Supplementary note: sequence changes in a helical minibinder against the exodeoxyribonuclease 7 small subunit

The surface covered by the binder was a long, entirely helical face of the target, lined with leucine, valine, alanine and phenylalanine side chains and edged with glutamate and glutamine. The target was the exodeoxyribonuclease 7 small subunit from Desulfuromonadales, possibly one domain of it; in bacteria this subunit joins a large subunit to form a nuclease that degrades single-stranded DNA. The binder was a 94-residue minibinder. All structures and outcomes below were computed, and none was measured in the laboratory.

Target sequence: MAKQANFETALHTLEEVVDSLENADLSLEDALSTFEQGVASAVRCQKLLQKVETQVEILLKKQDKTFTTEKFQE
Starting binder sequence: HKLKRFLKRQLRNFKKFIKVLKKDSKTNNKIIKIIEELIEAMEEYLGYDDKESEDARKKKKEIKKLEKKLDKNKKKAKKLRKEEKKLLKLILNQ

Predicted complex (target, then binder):
Amino acid sequence: MAKQANFETALHTLEEVVDSLENADLSLEDALSTFEQGVASAVRCQKLLQKVETQVEILLKKQDKTFTTEKFQE
Amino acid sequence: HKLKRFLKRQLRNFKKFIKVLKKDSKTNNKIIKIIEELIEAMEEYLGYDDKESEDARKKKKEIKKLEKKLDKNKKKAKKLRKEEKKLLKLILNQ
């Protein structure tokens, strides 16, 4: 599973929303729909980065565990 | 006019959010790389019979440099995460 690809896809979607809202001549209905898509993509981006932070915490625990395995001292 | 101002404000918030997200992603990737380098260096250090040898002391110095770099990037990521939460709150509450 490509977790980084999921974040890049969600980020790309958010960038497309910005481009549409900025450059397209949208009806009110289309502008509101596009905005709602942007909100969903922003929430998804945040959730995906939260997963990366969890992965970082797992790696930090692994690093700490490696250091504490030194038991050869008297 | 209210709606147009609302959409302009949200567009500005989305642009800021994208910039912070890109920086946070880069910082987290850097942190992961540093941790991987740290684990390798620590395993190498633990493998030396003489922890006071020149090779062991050199490796310990490398570990200290990596720990400092890790701390710097962890602080940066924490600041970026705070800004992300602030911006998302603005996006959701307007």

In the starting model, the binder's first helix supplied most of the interface. Its Phe6, Leu7, Gln10 and Phe14 gathered around the target's Phe35, while Leu11, Ile18 and Leu21 lay along a stripe containing the target's Leu11, Leu14 and Val18. Farther along, Ile32 and Ile35 met the target's Leu59, and Met42 and Leu46 reached its Phe67 and Glu70. Lys15 and Lys22 formed salt bridges with the target's Glu22 and Glu15. The second helix contributed Lys74, Arg81 and Leu88. Each design below was compared with the best one so far, called the parent.

The first design carried I18L + I39L + L92I in the binder, and was predicted to be a poorer binder than the parent, which was kept. Leu18 still touched the target's Leu11, Leu14 and Glu15, and Leu39 still touched Gln63. Residue 92, on the second helix, remained at the margin near Val39 and Val43, and the neighbouring Leu88 even gained Val43. These contacts did not explain the loss, and the three swaps were not separated.

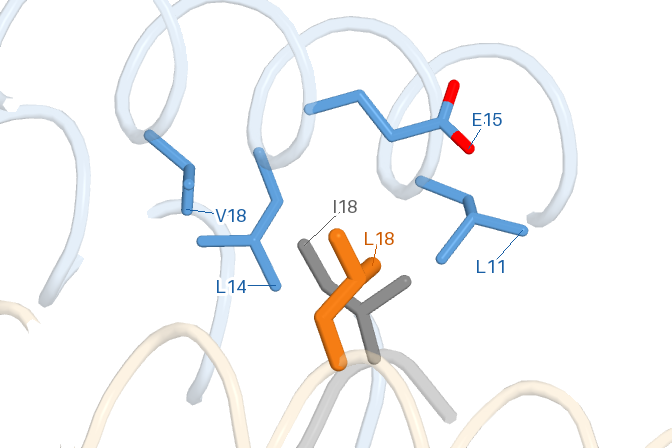
Close-up of I18L, with the old side chain in gray, the new one in orange and the target's Leu11, Leu14, Glu15 and Val18 in blue. Dashes in these pictures mark polar contacts in a single prediction; the description keeps to bonds found in a majority of the models.

The L21M + L92E variant was predicted to engage the target about as strongly as the parent did, so the parent stayed. Leu21, on the first helix, had touched the target's Phe7, Leu11 and Cys45; Met21 kept Phe7 and Cys45 but exchanged Leu11 for Leu49. Glu92 stayed as peripheral as Leu92 had been. One nonpolar side chain had replaced another at position 21, which may be why little changed.

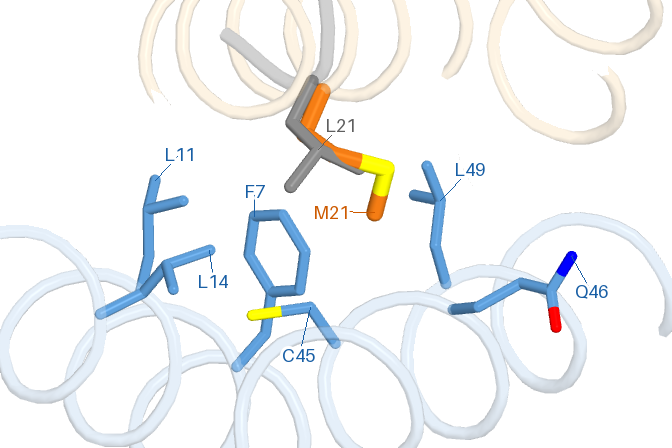
Close-up of L21M with the target's Phe7, Leu11, Leu14, Cys45, Gln46 and Leu49.

Introduced into this binder, L88H was predicted to be a setback for binding, and the parent was retained. Leu88, on the second helix, had rested on the target's Ala42 and Gln46. His88 kept Gln46 but lost Ala42. The likely reason is that a more polar side chain was less suited to the nonpolar alanine.

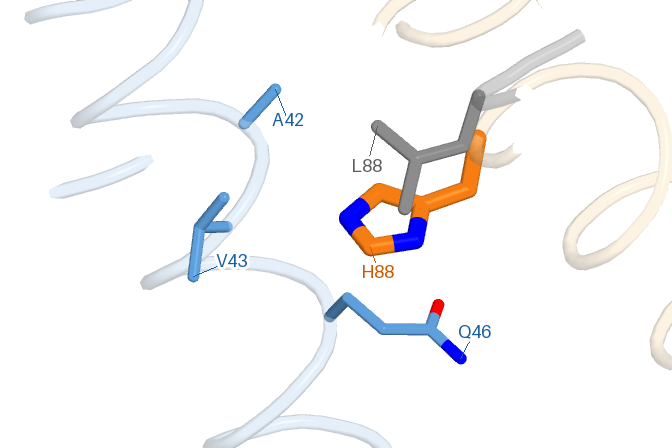
Close-up of L88H with the target's Ala42, Val43 and Gln46.

With M42Q + L46N engineered into the binder, the target was predicted to find it a tighter partner, and both swaps were carried forward. They lay toward the far end of the first helix. Met42 had touched the target's Phe67 and Leu46 its Glu70; Gln42 and Asn46 made only marginal contact there, and Ile39 lost Gln63. The contacts therefore did not explain the gain, nor did the design show which swap mattered.

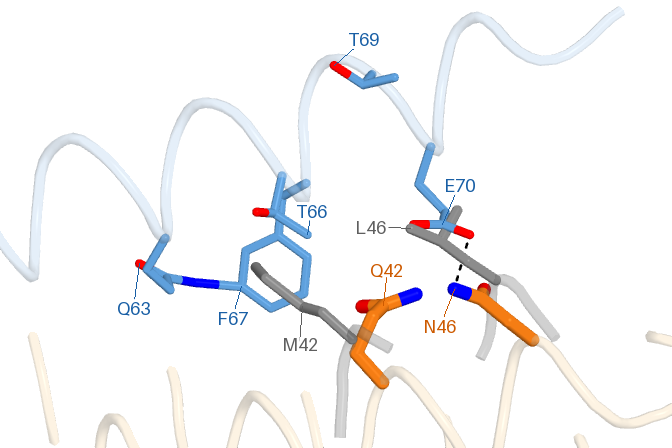
Close-up of M42Q and L46N with the target's Gln63, Thr66, Phe67, Thr69 and Glu70.

The next design, L88Q, was predicted to be a poorer binder than the new parent, and was dropped. As with histidine, the side chain at position 88 still met the target's Gln46 but no longer Ala42. Glutamine is also polar, so the same inference applies: this spot probably rewarded a greasy side chain that reached the alanine.

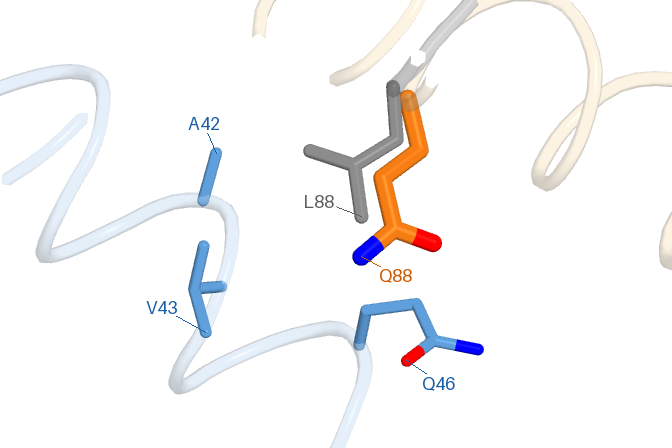
Close-up of L88Q with the target's Ala42, Val43 and Gln46.

The F14M + S25F + K60M variant was predicted to engage the target more strongly than the parent did, and all three swaps were carried forward. Met14 kept the target's Phe35, Gly38 and Val39 but gave up the Leu14 and Val18 contacts of Phe14. Ser25 had touched only Phe7, whereas Phe25 covered Gln4, Phe7 and Leu49. On the second helix, Lys60 had made no lasting contact, and Met60 met Phe67. Added nonpolar contact at positions 25 and 60 may have helped, but the swaps were not tested apart.

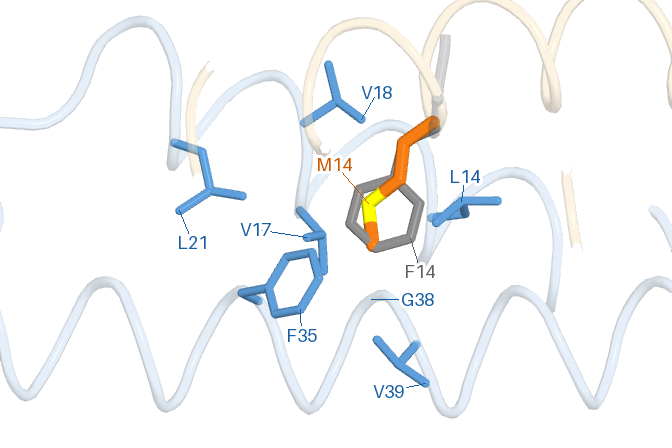
Close-up of F14M with the target's Leu14, Val17, Val18, Leu21, Phe35, Gly38 and Val39.

Introduced into this binder, D24V + I35M + K85Q was predicted to be a setback for binding, and the parent was kept. Val24 still touched the target's Leu49 and removed an acidic side chain from the vicinity of Glu53. Met35 kept Leu59 and Leu60, but Gln85 lost the slight contact of Lys85 with Gln46. Elsewhere, Asn28 lost Val56, Ile39 lost Gln63 and Ile63 lost Phe67. Those scattered losses may have outweighed the relief of like charge, though no single swap could be blamed.

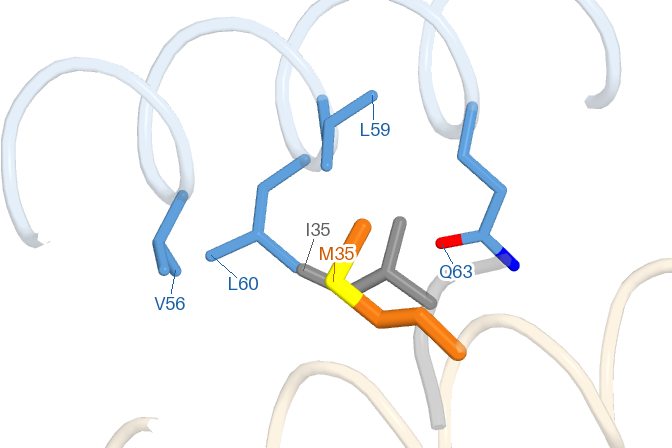
Close-up of I35M with the target's Val56, Leu59, Leu60 and Gln63.

With L3F engineered into the binder, the target was predicted to find it an essentially unchanged partner, and the swap was not adopted. Leu3, near the start of the first helix, had touched the target's Leu28 and Leu32. Phe3 kept both and added Ala31, while the binder's Leu7 gained Leu21. The leucine had perhaps already satisfied this nonpolar patch, leaving the larger ring little to add.

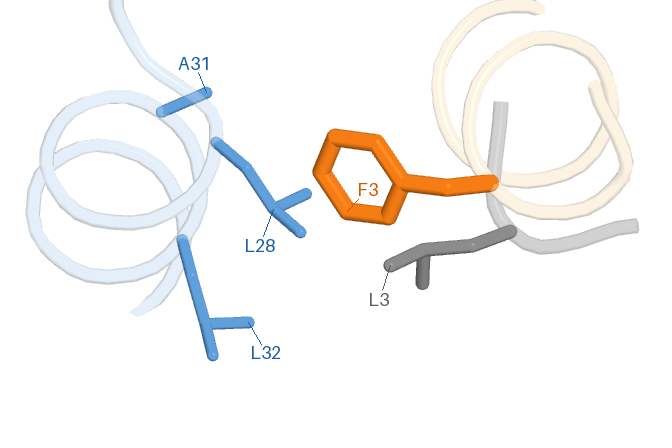
Close-up of L3F with the target's Leu28, Ala31 and Leu32.

The design with F25Y + N29M was predicted to bind about on par with the parent, which stayed in place. Tyr25 held the target's Gln4, Phe7 and Leu49 and added Glu8, while Met29 made fuller contact with Gln4 than Asn29 had. Asn46 also gained Glu70. The extra contacts brought no predicted benefit, and their list did not show why.

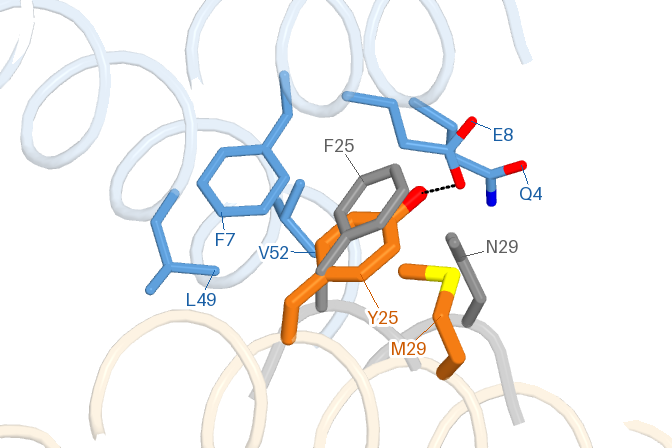
Close-up of F25Y and N29M with the target's Gln4, Phe7, Glu8, Leu49 and Val52.

The E84R variant was predicted to engage the target more strongly than the parent did, and it was carried forward. Glu84, on the second helix, had sat near the target's Glu53, acid facing acid. Arg84 instead formed a salt bridge with Glu53, a hydrogen bond with Gln46 and contact with Leu49. Leu70 lost Leu60, and Arg81 lost some of its contact with Glu53. Because this was the only swap, the gain belonged to it, most likely through replacing repulsion with attraction.

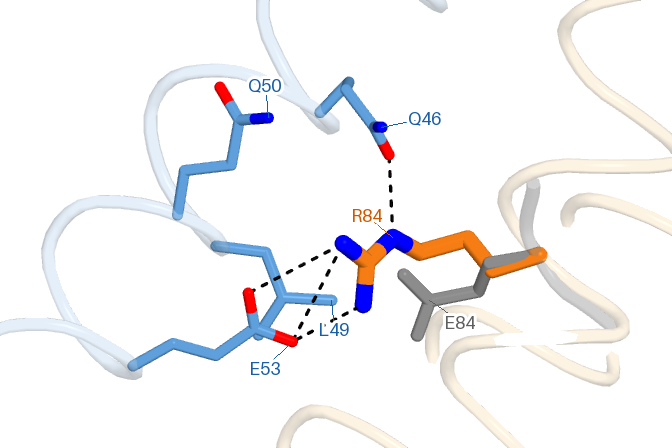
Close-up of E84R with the target's Gln46, Leu49, Gln50 and Glu53.

Introduced into this binder, H1S was predicted to be a neutral change for binding, and the parent was retained. Residue 1 lay in a loop, and neither His1 nor Ser1 made any lasting contact with the target. That absence is the probable reason for the null result.

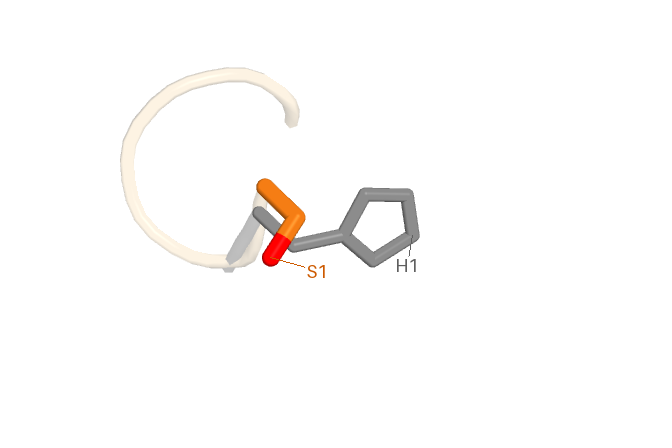
Close-up of H1S, with no target residue near enough to be drawn.

With M14F + L21S + Q42E engineered into the binder, the target was predicted to find it much the same partner, and the parent was kept. Phe14 kept the target's Phe35, Gly38 and Val39 and regained Leu14 and Val17. Ser21 fell back to faint contact with Phe7 and Leu49, whereas Glu42 hydrogen-bonded to Gln63 and still touched Phe67. Around them, Phe17 gained Cys45, but Lys15 lost Glu22 and Arg84 lost its contact with Gln46. Gains and losses may have cancelled.

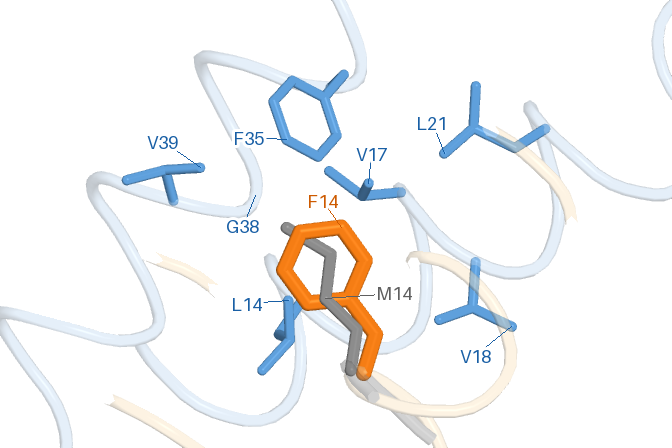
Close-up of M14F with the target's Leu14, Val17, Val18, Leu21, Phe35, Gly38 and Val39.

The F25Y design, now tested alone, was predicted to bind about on par with the parent, and was not adopted. Phe25 and Tyr25 touched the same target residues: Gln4, Phe7, Leu49 and Val52. The shared aromatic ring probably accounted for the similarity, with the added hydroxyl making little difference.

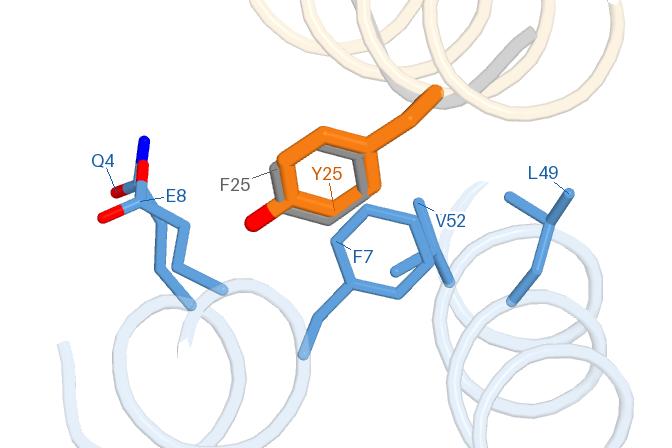
Close-up of F25Y with the target's Gln4, Phe7, Glu8, Leu49 and Val52.

The L3M + K22Y + I35L variant was predicted to engage the target about as strongly as the parent did, so nothing was carried forward. Met3 kept the target's Leu28 and Leu32, and Leu35 kept Leu59, Leu60 and Gln63. Tyr22 still touched Leu11 but gave up the salt bridge of Lys22 with Glu15. That ion pair may have contributed little, unless another swap offset its loss.

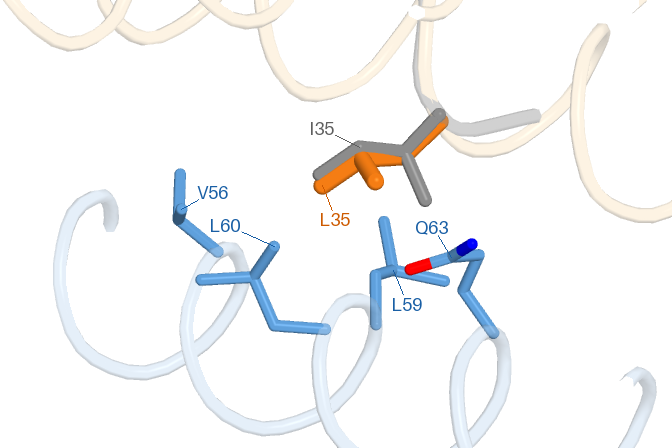
Close-up of I35L with the target's Val56, Leu59, Leu60 and Gln63.

Introduced into this binder, L11V + F25Y + R81G was predicted to be a neutral change for binding, and the parent remained. Val11 kept the target's Leu21 and Glu22 but lost Val18, which Met14 picked up. Tyr25 lost Gln4, and Gly81 abandoned the salt bridge of Arg81 with Glu53. Arg84 could still offer positive charge to that glutamate, which may have softened the loss.

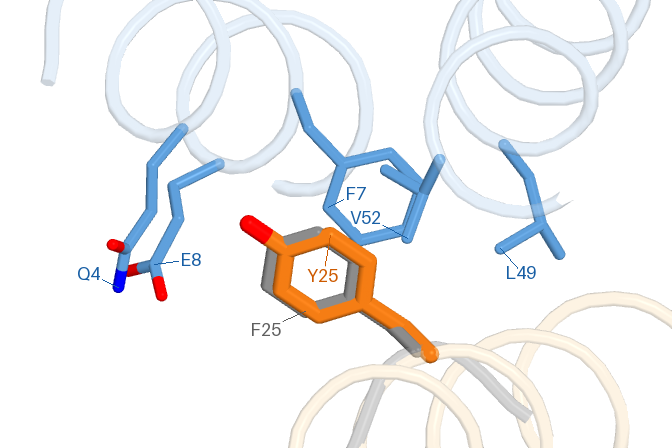
Close-up of F25Y with the target's Gln4, Phe7, Glu8, Leu49 and Val52.

With R81Q + L92V engineered into the binder, the target was predicted to find it an equivalent partner, and the parent was kept. Gln81 replaced the salt bridge to the target's Glu53 with a hydrogen bond, and Val92 stayed as marginal as Leu92. Met14 gained Val18 and Asn46 gained Glu70. The new hydrogen bond may have made up for the lost ion pair.

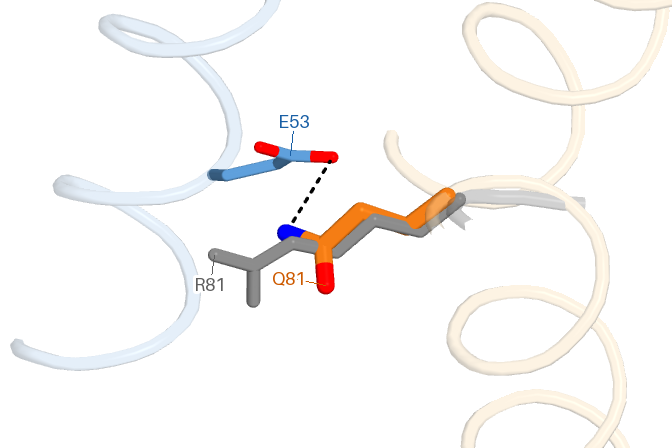
Close-up of R81Q with the target's Glu53.

The design with L11F + K22R + L88V was predicted to be a poorer binder than the parent, and was rejected. Phe11 held the target's Val18, Leu21 and Glu22, and Arg22 preserved both the Leu11 contact and the salt bridge with Glu15. Val88 kept Gln46 but lost Ala42. The shorter side chain at position 88 is a plausible cause, though the other swaps could have contributed.

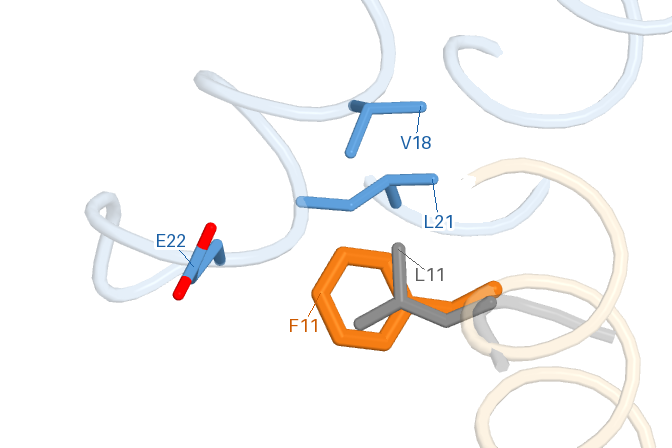
Close-up of L11F with the target's Val18, Leu21 and Glu22.

The best design overall was therefore the parent that already carried M42Q, L46N, F14M, S25F, K60M and E84R. It was predicted to bind far better than the starting design, and its modelled interface was a confident one.

Final binder sequence: HKLKRFLKRQLRNMKKFIKVLKKDFKTNNKIIKIIEELIEAQEEYNGYDDKESEDARKKMKEIKKLEKKLDKNKKKAKKLRKERKKLLKLILNQ

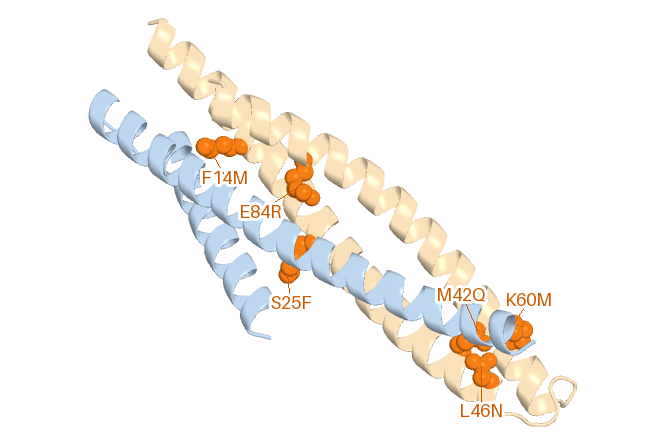
The whole final complex, with the target in pale blue, the binder in pale orange and the side chains that differ from the start as orange spheres.

Taken together, the predictions favored a binder whose first helix laid nonpolar side chains along the target's helical face. Positions 3, 6, 7, 11, 14, 18, 32 and 35 carried much of this contact. Position 3 accepted leucine, phenylalanine or methionine, and position 25 accepted phenylalanine or tyrosine against the target's Phe7 and Leu49. Methionine at position 14 served well, but phenylalanine returned there without a clear penalty in a combined design.

On the second helix, the predictions favored leucine at position 88, where it reached the target's Ala42 as well as Gln46. Histidine and glutamine each did worse alone, and valine appeared in a design that did worse. The clearest charge lesson was at position 84: arginine suited the target's Glu53, and an acidic side chain there was best avoided. Position 81 was more forgiving, since glutamine and even glycine were tolerated in combined designs once Arg84 was present.

Polar side chains at positions 42 and 46 were favored as a pair, near the target's Phe67 and Glu70, although the contacts did not say why. Position 92, at the margin, gave no clear reason to prefer any one side chain. More contact was not reliably better: several swaps widened the interface without any predicted gain.